# Shaping a minibinder around a tryptophan in an M60 metallopeptidase

A tryptophan sits on a helix at this binding site, among a histidine, tyrosines and several arginines. The target is an M60 family metallopeptidase from an unclassified Streptomyces, possibly just one domain of it, and the binder is a three-helix protein of 63 residues. All structures and binding effects here come from computation, not from measurement.

Target sequence: MHQQFAYRPAGLTEVSVNIYSLAAQRIFGQTSNLLTVNTTTGLNWFQTALPKLGTPGLSFATSFGAYEKLVSLRQLELAFGTGIWPRLHRLIREENPQSDWQTQDALRWSNFATYTSRISGYDLTDFYVDKWAYPIDADGKAALAALNLPTPPVDPSTLTD

Starting binder: MTVKELLEKVIKRLAPYDVLAILEAIEIVEDGLEKGASLDEIDEKLEEFEEEVKEFYKKLANQ

Predicted complex (target, then binder):
């Protein structure tokens, strides 16, 4: 099965399209969409998402809207630089991971987490699992642990624009 | 040609492949601008990159 989405789980598809919008805003010196205030709540998307992190019963899939999920990806950019995404693209083209797009979504979650951890040089288990409740299964957690990487010096889940 | 026109062209040409291809192209644009390259020089690098991407995804589709 040859999938251009071997690293991108289904639950990140909508969110990932918005990453390049943030990049365009950066190039043109525009304010990030993540700082836009929701007129109903009076909160921007960082302010909406961060209080939920690490709470009991949290689920990445069901506890967050699309812009809240995008906050998690922006936090990786803030912690490690926007170069994380080009490096990810180069790494997946070099390694060409395979997944069945219908049946192996758990593997894609694991691949996303392990590739981004490898690129950053840090173990992102706490960020993905404990803070954002990404659906990383036991195999994915074992794969992260096997990388034997140090914990990040700054907790990325605390970062905001 | 403007930076905006270059980015729009790149996004349109790479959108069929993957958002990460677009982000890698944006890196090429940003690096070129930082180094003072002309837009034509940046576009030439983008054409080389786009061919590399096209070949990878063509190979992927055939396997």
């Amino acid at each position: 099965m040859h999938q251009q989405f071997a690293y991108r789980p289904a639950g990140l598809t909508e969110v990932s399209v918005n990453i390049y919008s943030l990049a365009a805003q950066r190039i043109f010196g525009q304010t990030s969409n993540l700082l836009t205030v929701n007129t109903t709540t009076g909160l921007n998307w960082f302010q909406t998402a961060l209080p939920k992190l690490g709470t009991p019963g949290l689920s990445f899939a069901t506890s967050f809207g699309a812009y809240e999920k995008l906050v998690s990806l922006r936090q990786l950019e803030l912690a490690f630089g926007t170069g994380i995404w080009p490096r990810l693209h180069r790494l997946i083209r070099e390694e060409n991971p395979q997944s069945d797009w219908q049946t192996q979504d758990a593997l894609r979650w694991s691949n996303f987490a392990t590739y981004t951890s490898r690129i950053s040089g840090y173990d992102l288990t706490d960020f993905y699992v404990d803070k954002w409740a990404y659906p990383i299964d036991a195999d994915g957690k074992a794969a992260l642990a096997a990388l034997n990487l140090p914990t990040p010096p700054v907790d990325p889940s605390t970062l905001t624009d | 040609m403007t930076v905006k026109e270059l980015l729009e062209k790149v996004i349109k040409r790479l959108a069929p492949y993957d958002v990460l291809a677009i982000l890698e192209a944006i890196e090429i644009v940003e690096d070129g601008l930082e180094k003072g390259a002309s837009l034509d020089e940046i576009d030439e690098k983008l054409e080389e990159f786009e061919e590399e991407v096209k070949e990878f995804y063509k190979k992927l589709a055939n396997q």

Each round applies its edits to the running best, initially the starting binder, and is judged against it. Edited residues always belong to the binder.

## Round 1: valine in place of Ile26, glutamate in place of Lys58

Ile26, on helix 2, rests against the target's Ala23, while Lys58, on helix 3, has no lasting target contact. Does a shorter side chain plus a charge reversal matter?

Result: Predicted binding is about unchanged, and the running best stays. Val26 only grazes the target's Ala23, Arg26 and Ile27, Glu58 makes no steady contact, and the binder's Gln63 gains a hydrogen bond to the target's Asn96. Both edited positions seem peripheral.

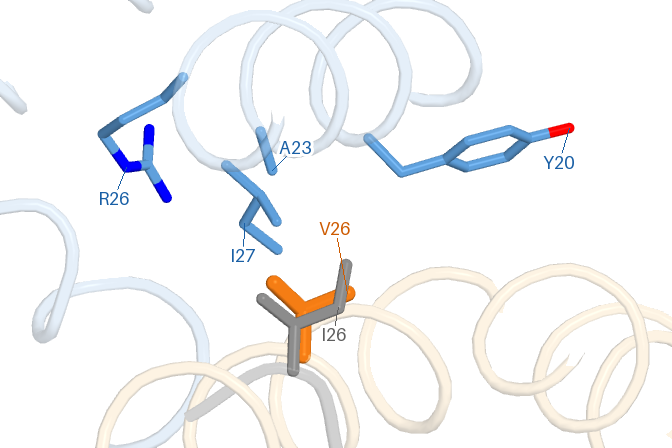
Valine in place of Ile26 near the target's Ala23, Arg26 and Ile27, with the old side chain gray, the new one orange and target residues blue. Here and below, any dashes link polar atoms that lie close in one sampled model; the text goes by what most predictions agree on, which may be fewer bonds.

## Round 2: glutamate in place of Ala37, glutamine in place of Leu60

Ala37, in a loop, has no regular target partner. Leu60, on helix 3, brushes the target's Gln3, Gln4, Asn96 and Gln98. What does added polarity do?

Result: The design is predicted to bind worse and is dropped. Gln60 lies against the target's Phe5, Glu37 has no steady contact, and the target's Tyr20 trades the binder's Val19 for Ile26. These contacts do not explain the loss.

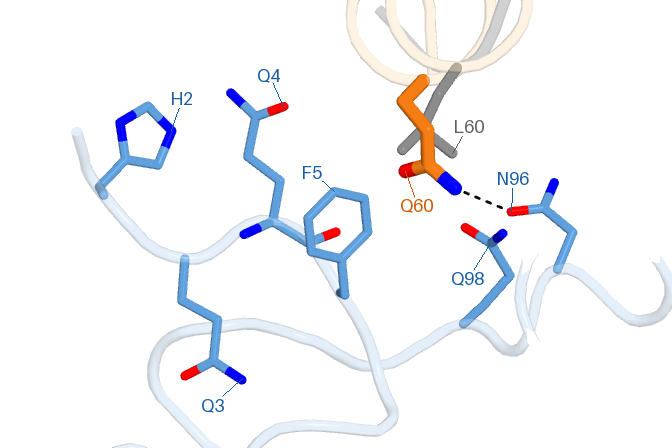
Glutamine in place of Leu60, with the target's Gln4, Phe5, Asn96 and Gln98.

## Round 3: phenylalanine in place of Leu20, tyrosine in place of Glu27

On helix 2, Leu20 nestles among the target's Tyr7, Trp85, Leu88 and His89. Glu27 touches the target's Pro86 and forms a salt bridge with its Arg90. How do two aromatic rings fare?

Result: They are predicted to destabilize the complex greatly and are discarded. Phe20 meets the target's Arg8, Trp85 and His89 but misses Tyr7 and Leu88, suggesting a poorer fit. Tyr27 touches the target's Gly83 and Pro86 but cannot form the salt bridge. Either edit could be responsible.

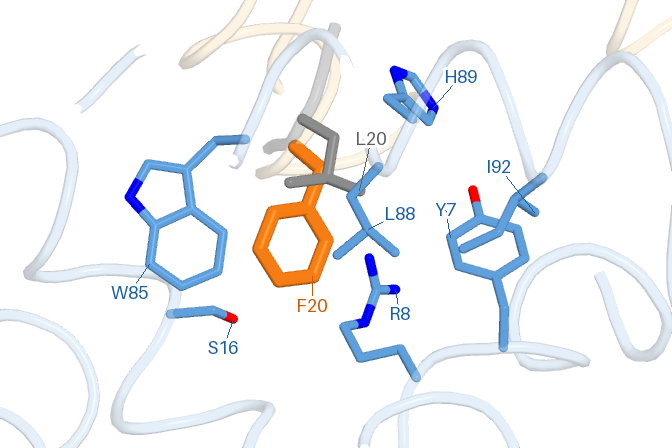
Phenylalanine in place of Leu20, with the target's Tyr7, Arg8, Trp85, Leu88 and His89.

## Round 4: histidine in place of Asp18, leucine in place of Glu27

Asp18, in the loop before helix 2, hydrogen-bonds to the target's Tyr7 and pairs with its Arg8. Glu27 pairs with the target's Arg90. What follows from replacing both acids?

Result: This variant is predicted to bind far worse and is set aside. The binder docks differently, with His18 just skimming the target's Met1 and Leu27 against its Ile19, Tyr20 and Pro86. The two lost salt bridges probably help orient the binder.

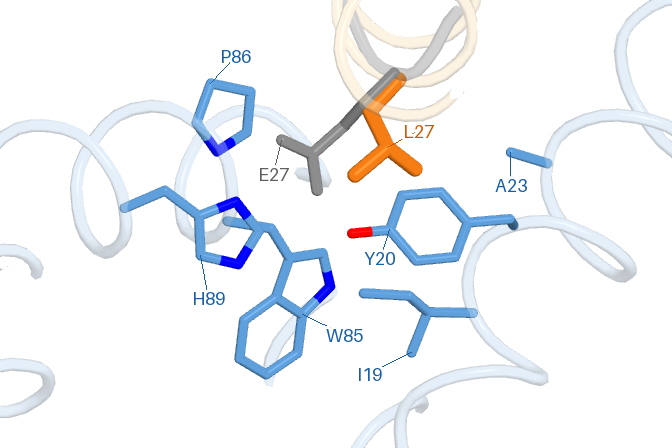
Leucine in place of Glu27, with the old binder overlaid on the new pose, near the target's Ile19, Tyr20 and Pro86.

## Round 5: methionine in place of Leu20, alanine in place of Ile26

Leu20 fills the pocket by the target's Trp85, and Ile26 touches the target's Ala23. How does the complex respond to one more flexible and one smaller side chain?

Result: It is predicted to be strongly destabilized, so neither edit stays. No reliable binding arrangement emerges, leaving no contacts to interpret. Losing leucine's branched shape is one possible cause.

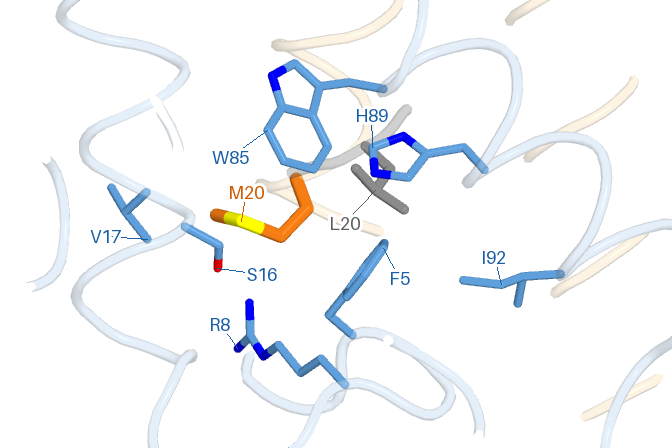
Methionine in place of Leu20, with the target's Phe5, Arg8, Trp85 and His89.

## Round 6: tyrosine in place of Ile26, tyrosine in place of Phe56

Ile26 contacts the target's Ala23, and Phe56, on helix 3, leans on the target's Arg93 and Asn96. What do two tyrosines change?

Result: The pair is predicted to bind worse and is not kept. Tyr26 spreads over the target's Ala23, Ala24 and Ile27, and Tyr56 hydrogen-bonds to the target's Asn96. However, the binder's Glu30 loses its salt bridge to the target's Arg26, perhaps crowded by the ring at 26.

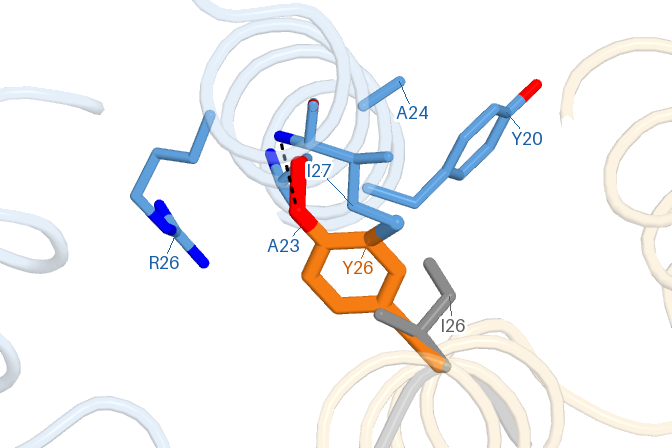
Tyrosine in place of Ile26, with the target's Ala23, Ala24, Arg26 and Ile27.

## Round 7: methionine in place of Leu7, glutamine in place of Ile11

On helix 1, Leu7 covers the target's Ile27 and Phe28, and Ile11 touches the target's Tyr20. What happens when longer side chains take over?

Result: The design is predicted to bind better and becomes the running best. Both new residues keep their predecessors' partners, while the target's Tyr20 gains the binder's Ile26 and loses Val19 and Leu23. Flexible methionine may suit the hydrophobic patch, but the contacts give no clear reason to credit either edit.

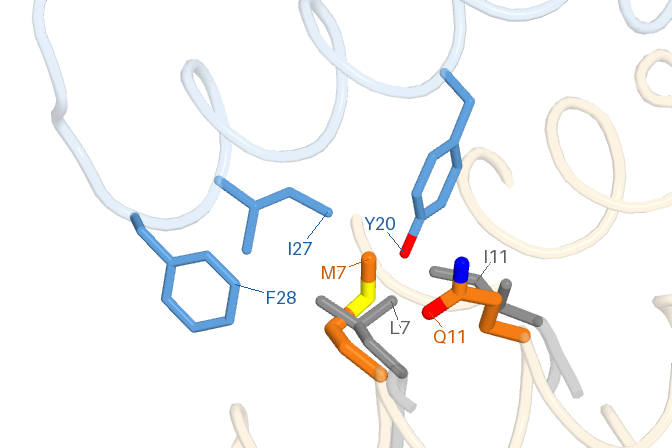
Methionine in place of Leu7 and glutamine in place of Ile11, with the target's Tyr20, Ile27 and Phe28.

## Round 8: leucine in place of Val3, tyrosine in place of Leu23

Val3, on helix 1, touches the target's Phe28. Leu23, on helix 2, sits against the target's Ile19 and Trp85. What does extra bulk do?

Result: The edits are predicted to destabilize the complex severely and are dropped. Leu3 additionally reaches the target's Ile27. Tyr23 adds the target's Ala23 and Pro86 and hydrogen-bonds to the backbone of its Ile19. More contact need not mean a better fit, and this space may be shaped for leucine.

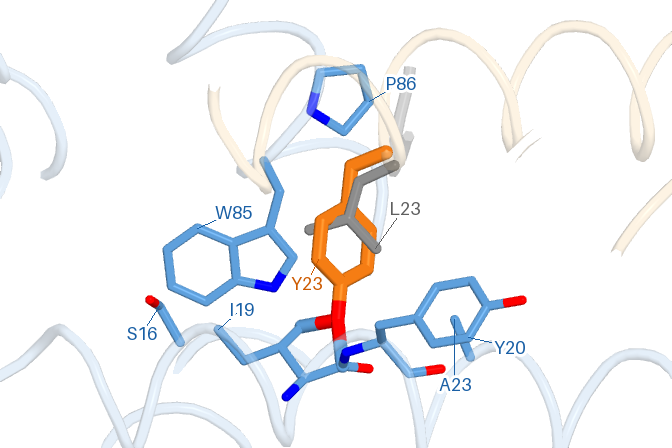
Tyrosine in place of Leu23, with the target's Ile19, Ala23, Trp85 and Pro86.

## Round 9: tyrosine in place of Ile26, tyrosine in place of Glu52

Ile26 now touches the target's Tyr20 and Ala23. Glu52, on helix 3, forms a salt bridge with the target's Arg93. How does this pair of rings compare?

Result: The variant is predicted to bind much worse, and the running best stands. Its placement on the target is uncertain. The setback exceeds that of round 6, which also had Tyr26, so removing Glu52's charge may add to the cost.

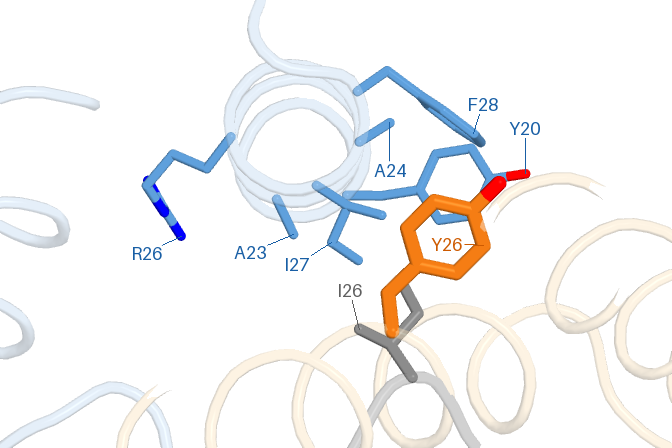
Tyrosine in place of Ile26, with the target's Tyr20, Ala23, Arg26 and Ile27.

## Round 10: lysine in place of Pro16, methionine in place of Ile22

Pro16, in a loop, makes no steady target contact. Ile22, on helix 2, lies against the target's Tyr20. What does greater flexibility bring?

Result: Together the edits are predicted to stabilize the complex, and both join the running best. Lys16 has no steady partner, and Met22 keeps the target's Tyr20. That ring regains the binder's Leu23 but loses Gln11, while the binder's Met7 and Val29 reach the target's Ala24 and Ile27, respectively. The helices may settle more snugly, through either edit or both.

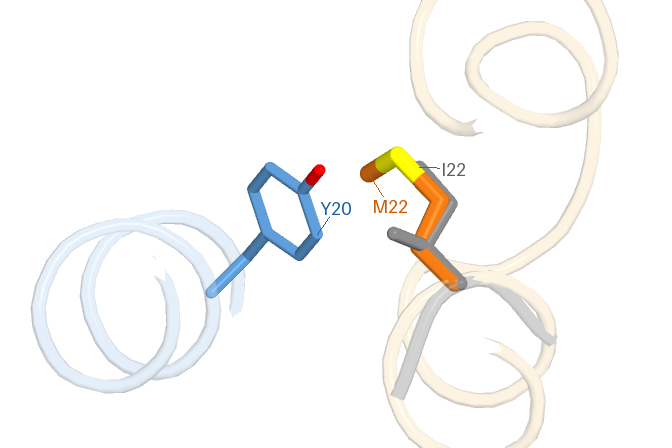
Methionine in place of Ile22, beside the target's Tyr20.

## Round 11: phenylalanine in place of Glu24, histidine in place of Tyr57

Glu24, on helix 2, touches the target's Pro86, hydrogen-bonds to its His89 and pairs with its Arg90 and Arg93. Tyr57, on helix 3, touches the target's Phe5 and also bonds to His89. How do the replacements fare?

Result: The complex is predicted to be far less stable, and the edits are discarded. No dependable pose appears. Phenylalanine cannot supply Glu24's polar bonds, a likely cause, though the shorter His57 may contribute.

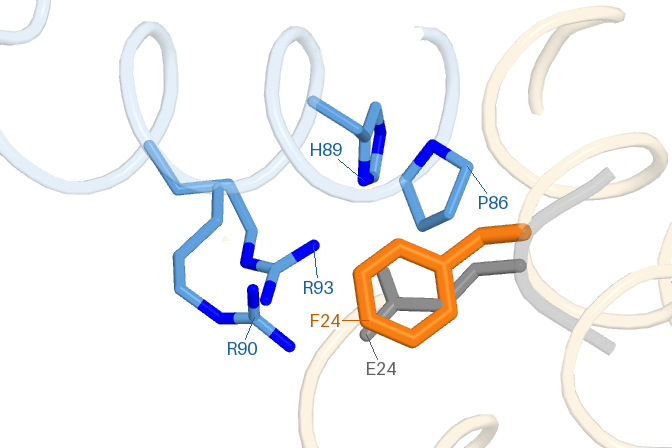
Phenylalanine in place of Glu24, with the target's Pro86, His89, Arg90 and Arg93.

## Round 12: arginine in place of Glu24, tyrosine in place of Gln63

Glu24 bridges the target's Arg90 and Arg93, and the terminal Gln63 hydrogen-bonds to the target's Asn96. What comes of a reversed charge and an aromatic tail?

Result: This design is predicted to bind far worse and is left behind. Its pose is also unresolved. Arg24 would face two like charges, and with round 11 this suggests that the position needs an acid.

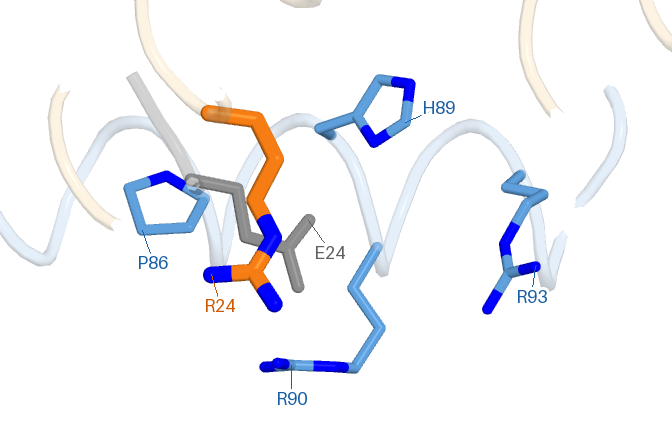
Arginine in place of Glu24, with the target's His89, Arg90 and Arg93.

## Round 13: histidine in place of Leu20, methionine in place of Leu23

Both leucines touch the target's Trp85, and Leu23 also meets its Ile19 and Tyr20. What happens when both change?

Result: The pair is predicted to destabilize the complex greatly and is not carried forward. Both keep their partners, His20 adding a hydrogen bond to the target's Tyr7 and Met23 reaching the target's Ala23. Yet the binder's Glu30 salt bridge disappears, as does packing by its Asp18 and Val29. Burying polar histidine may cost more than its bond repays.

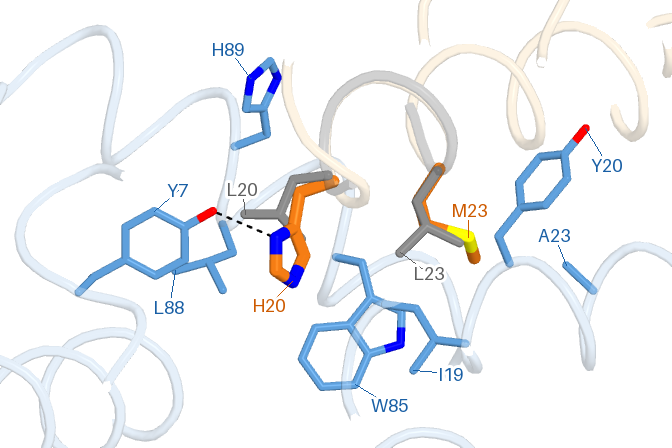
Histidine in place of Leu20 and methionine in place of Leu23, with the target's Tyr7, Ile19, Trp85 and His89.

## Round 14: tyrosine in place of Met7, tryptophan in place of Leu23

Met7 covers the target's Ala24, Ile27 and Phe28, and Leu23 sits among its Ile19, Tyr20 and Trp85. What do large rings do here?

Result: With them the binder is predicted to bind much worse, so the running best remains. No trustworthy pose is found. As in rounds 8 and 13, a larger residue at 23 may spoil the fit, although Tyr7 in the binder could share the blame.

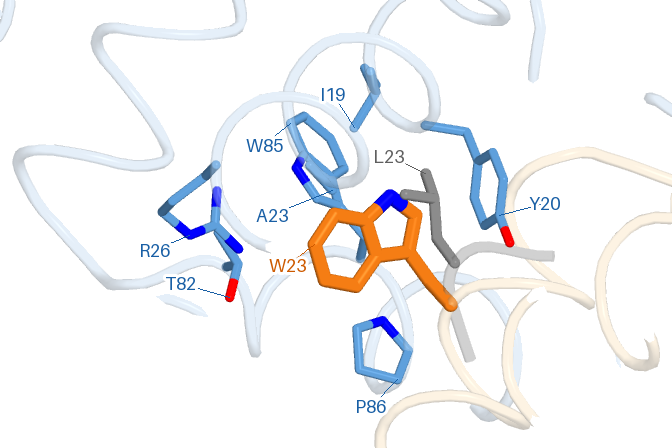
Tryptophan in place of Leu23, with the target's Ile19, Tyr20, Trp85 and Pro86.

## Round 15: methionine in place of Leu20, isoleucine in place of Glu27

Leu20 occupies the pocket by the target's Trp85, and Glu27 pairs with the target's Arg90. How do two hydrophobic replacements behave?

Result: They are predicted to destabilize the complex sharply and are dropped. The binder shifts, and Met20 leaves the target's Trp85 and Leu88, touching its Phe5, Tyr7 and His89 instead. Ile27 of the binder meets the target's Thr82 and Pro86 without a salt bridge, and the binder's Asp18 loses its hydrogen bond. Leu20 and Glu27 probably help hold helix 2 in register.

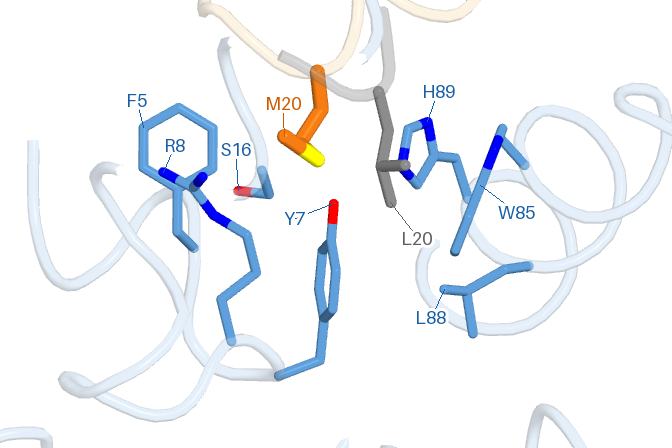
Methionine in place of Leu20, with the target's Phe5, Tyr7, Trp85 and His89.

## Round 16: valine in place of Ile26, glutamine in place of Leu60

Ile26 now contacts the target's Tyr20, Ala23 and Ile27, and Leu60 rests on the target's Phe5. What do these edits do together?

Result: The design is predicted to bind about as well, and the running best is retained. Val26 keeps the target's Tyr20 and Ala23, Gln60 only brushes its Gln4, Asn96 and Gln98, and the binder's Val29 loses its contact. Glutamine at 60 seems tolerable, hinting that Glu37 causes the loss in round 2, though the backgrounds differ.

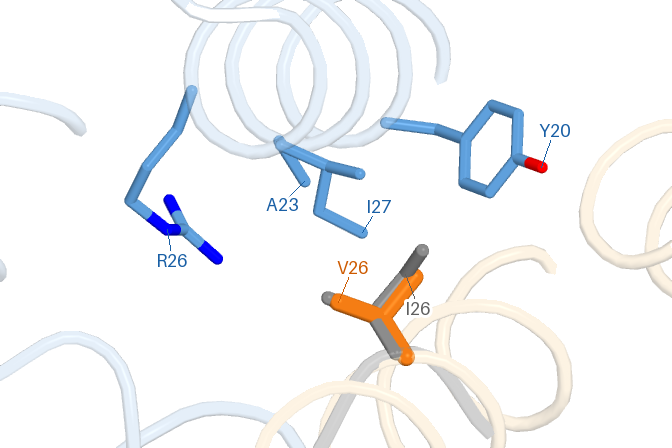
Valine in place of Ile26, with the target's Tyr20, Ala23 and Ile27.

## What this target wants from a binder

The overall best comes from round 10 and carries Met7, Gln11, Lys16 and Met22. It is predicted to bind better than the starting binder, with a confidently modelled interface.

Final binder: MTVKELMEKVQKRLAKYDVLAMLEAIEIVEDGLEKGASLDEIDEKLEEFEEEVKEFYKKLANQ

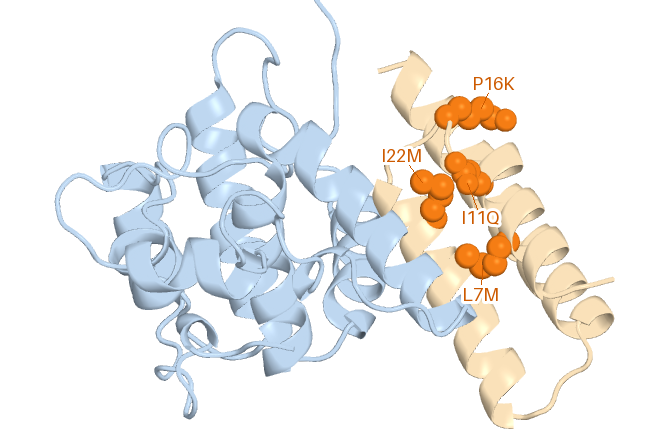
The final complex, with the target pale blue, the binder pale orange and side chains that differ from the start as orange spheres.

Because edits come in pairs, each position's role is inferred. The predictions favor leucines at binder positions 20 and 23, against the target's Trp85, ringed by acids: Asp18 for the target's Arg8, Glu24 for its His89, Arg90 and Arg93, Glu27 for Arg90, Glu30 for Arg26 and Glu52 for Arg93. They also favor methionine at binder position 7, over the target's Ile27 and Phe28, and at 22, beside its Tyr20, each alongside its companion edit. Position 26 accepts isoleucine or valine, and 58 and 60 appear forgiving.

The predictions argue against rings or methionine at 20 and 23, tyrosine at 26, and removing the interface acids, even when the replacement offers new contacts.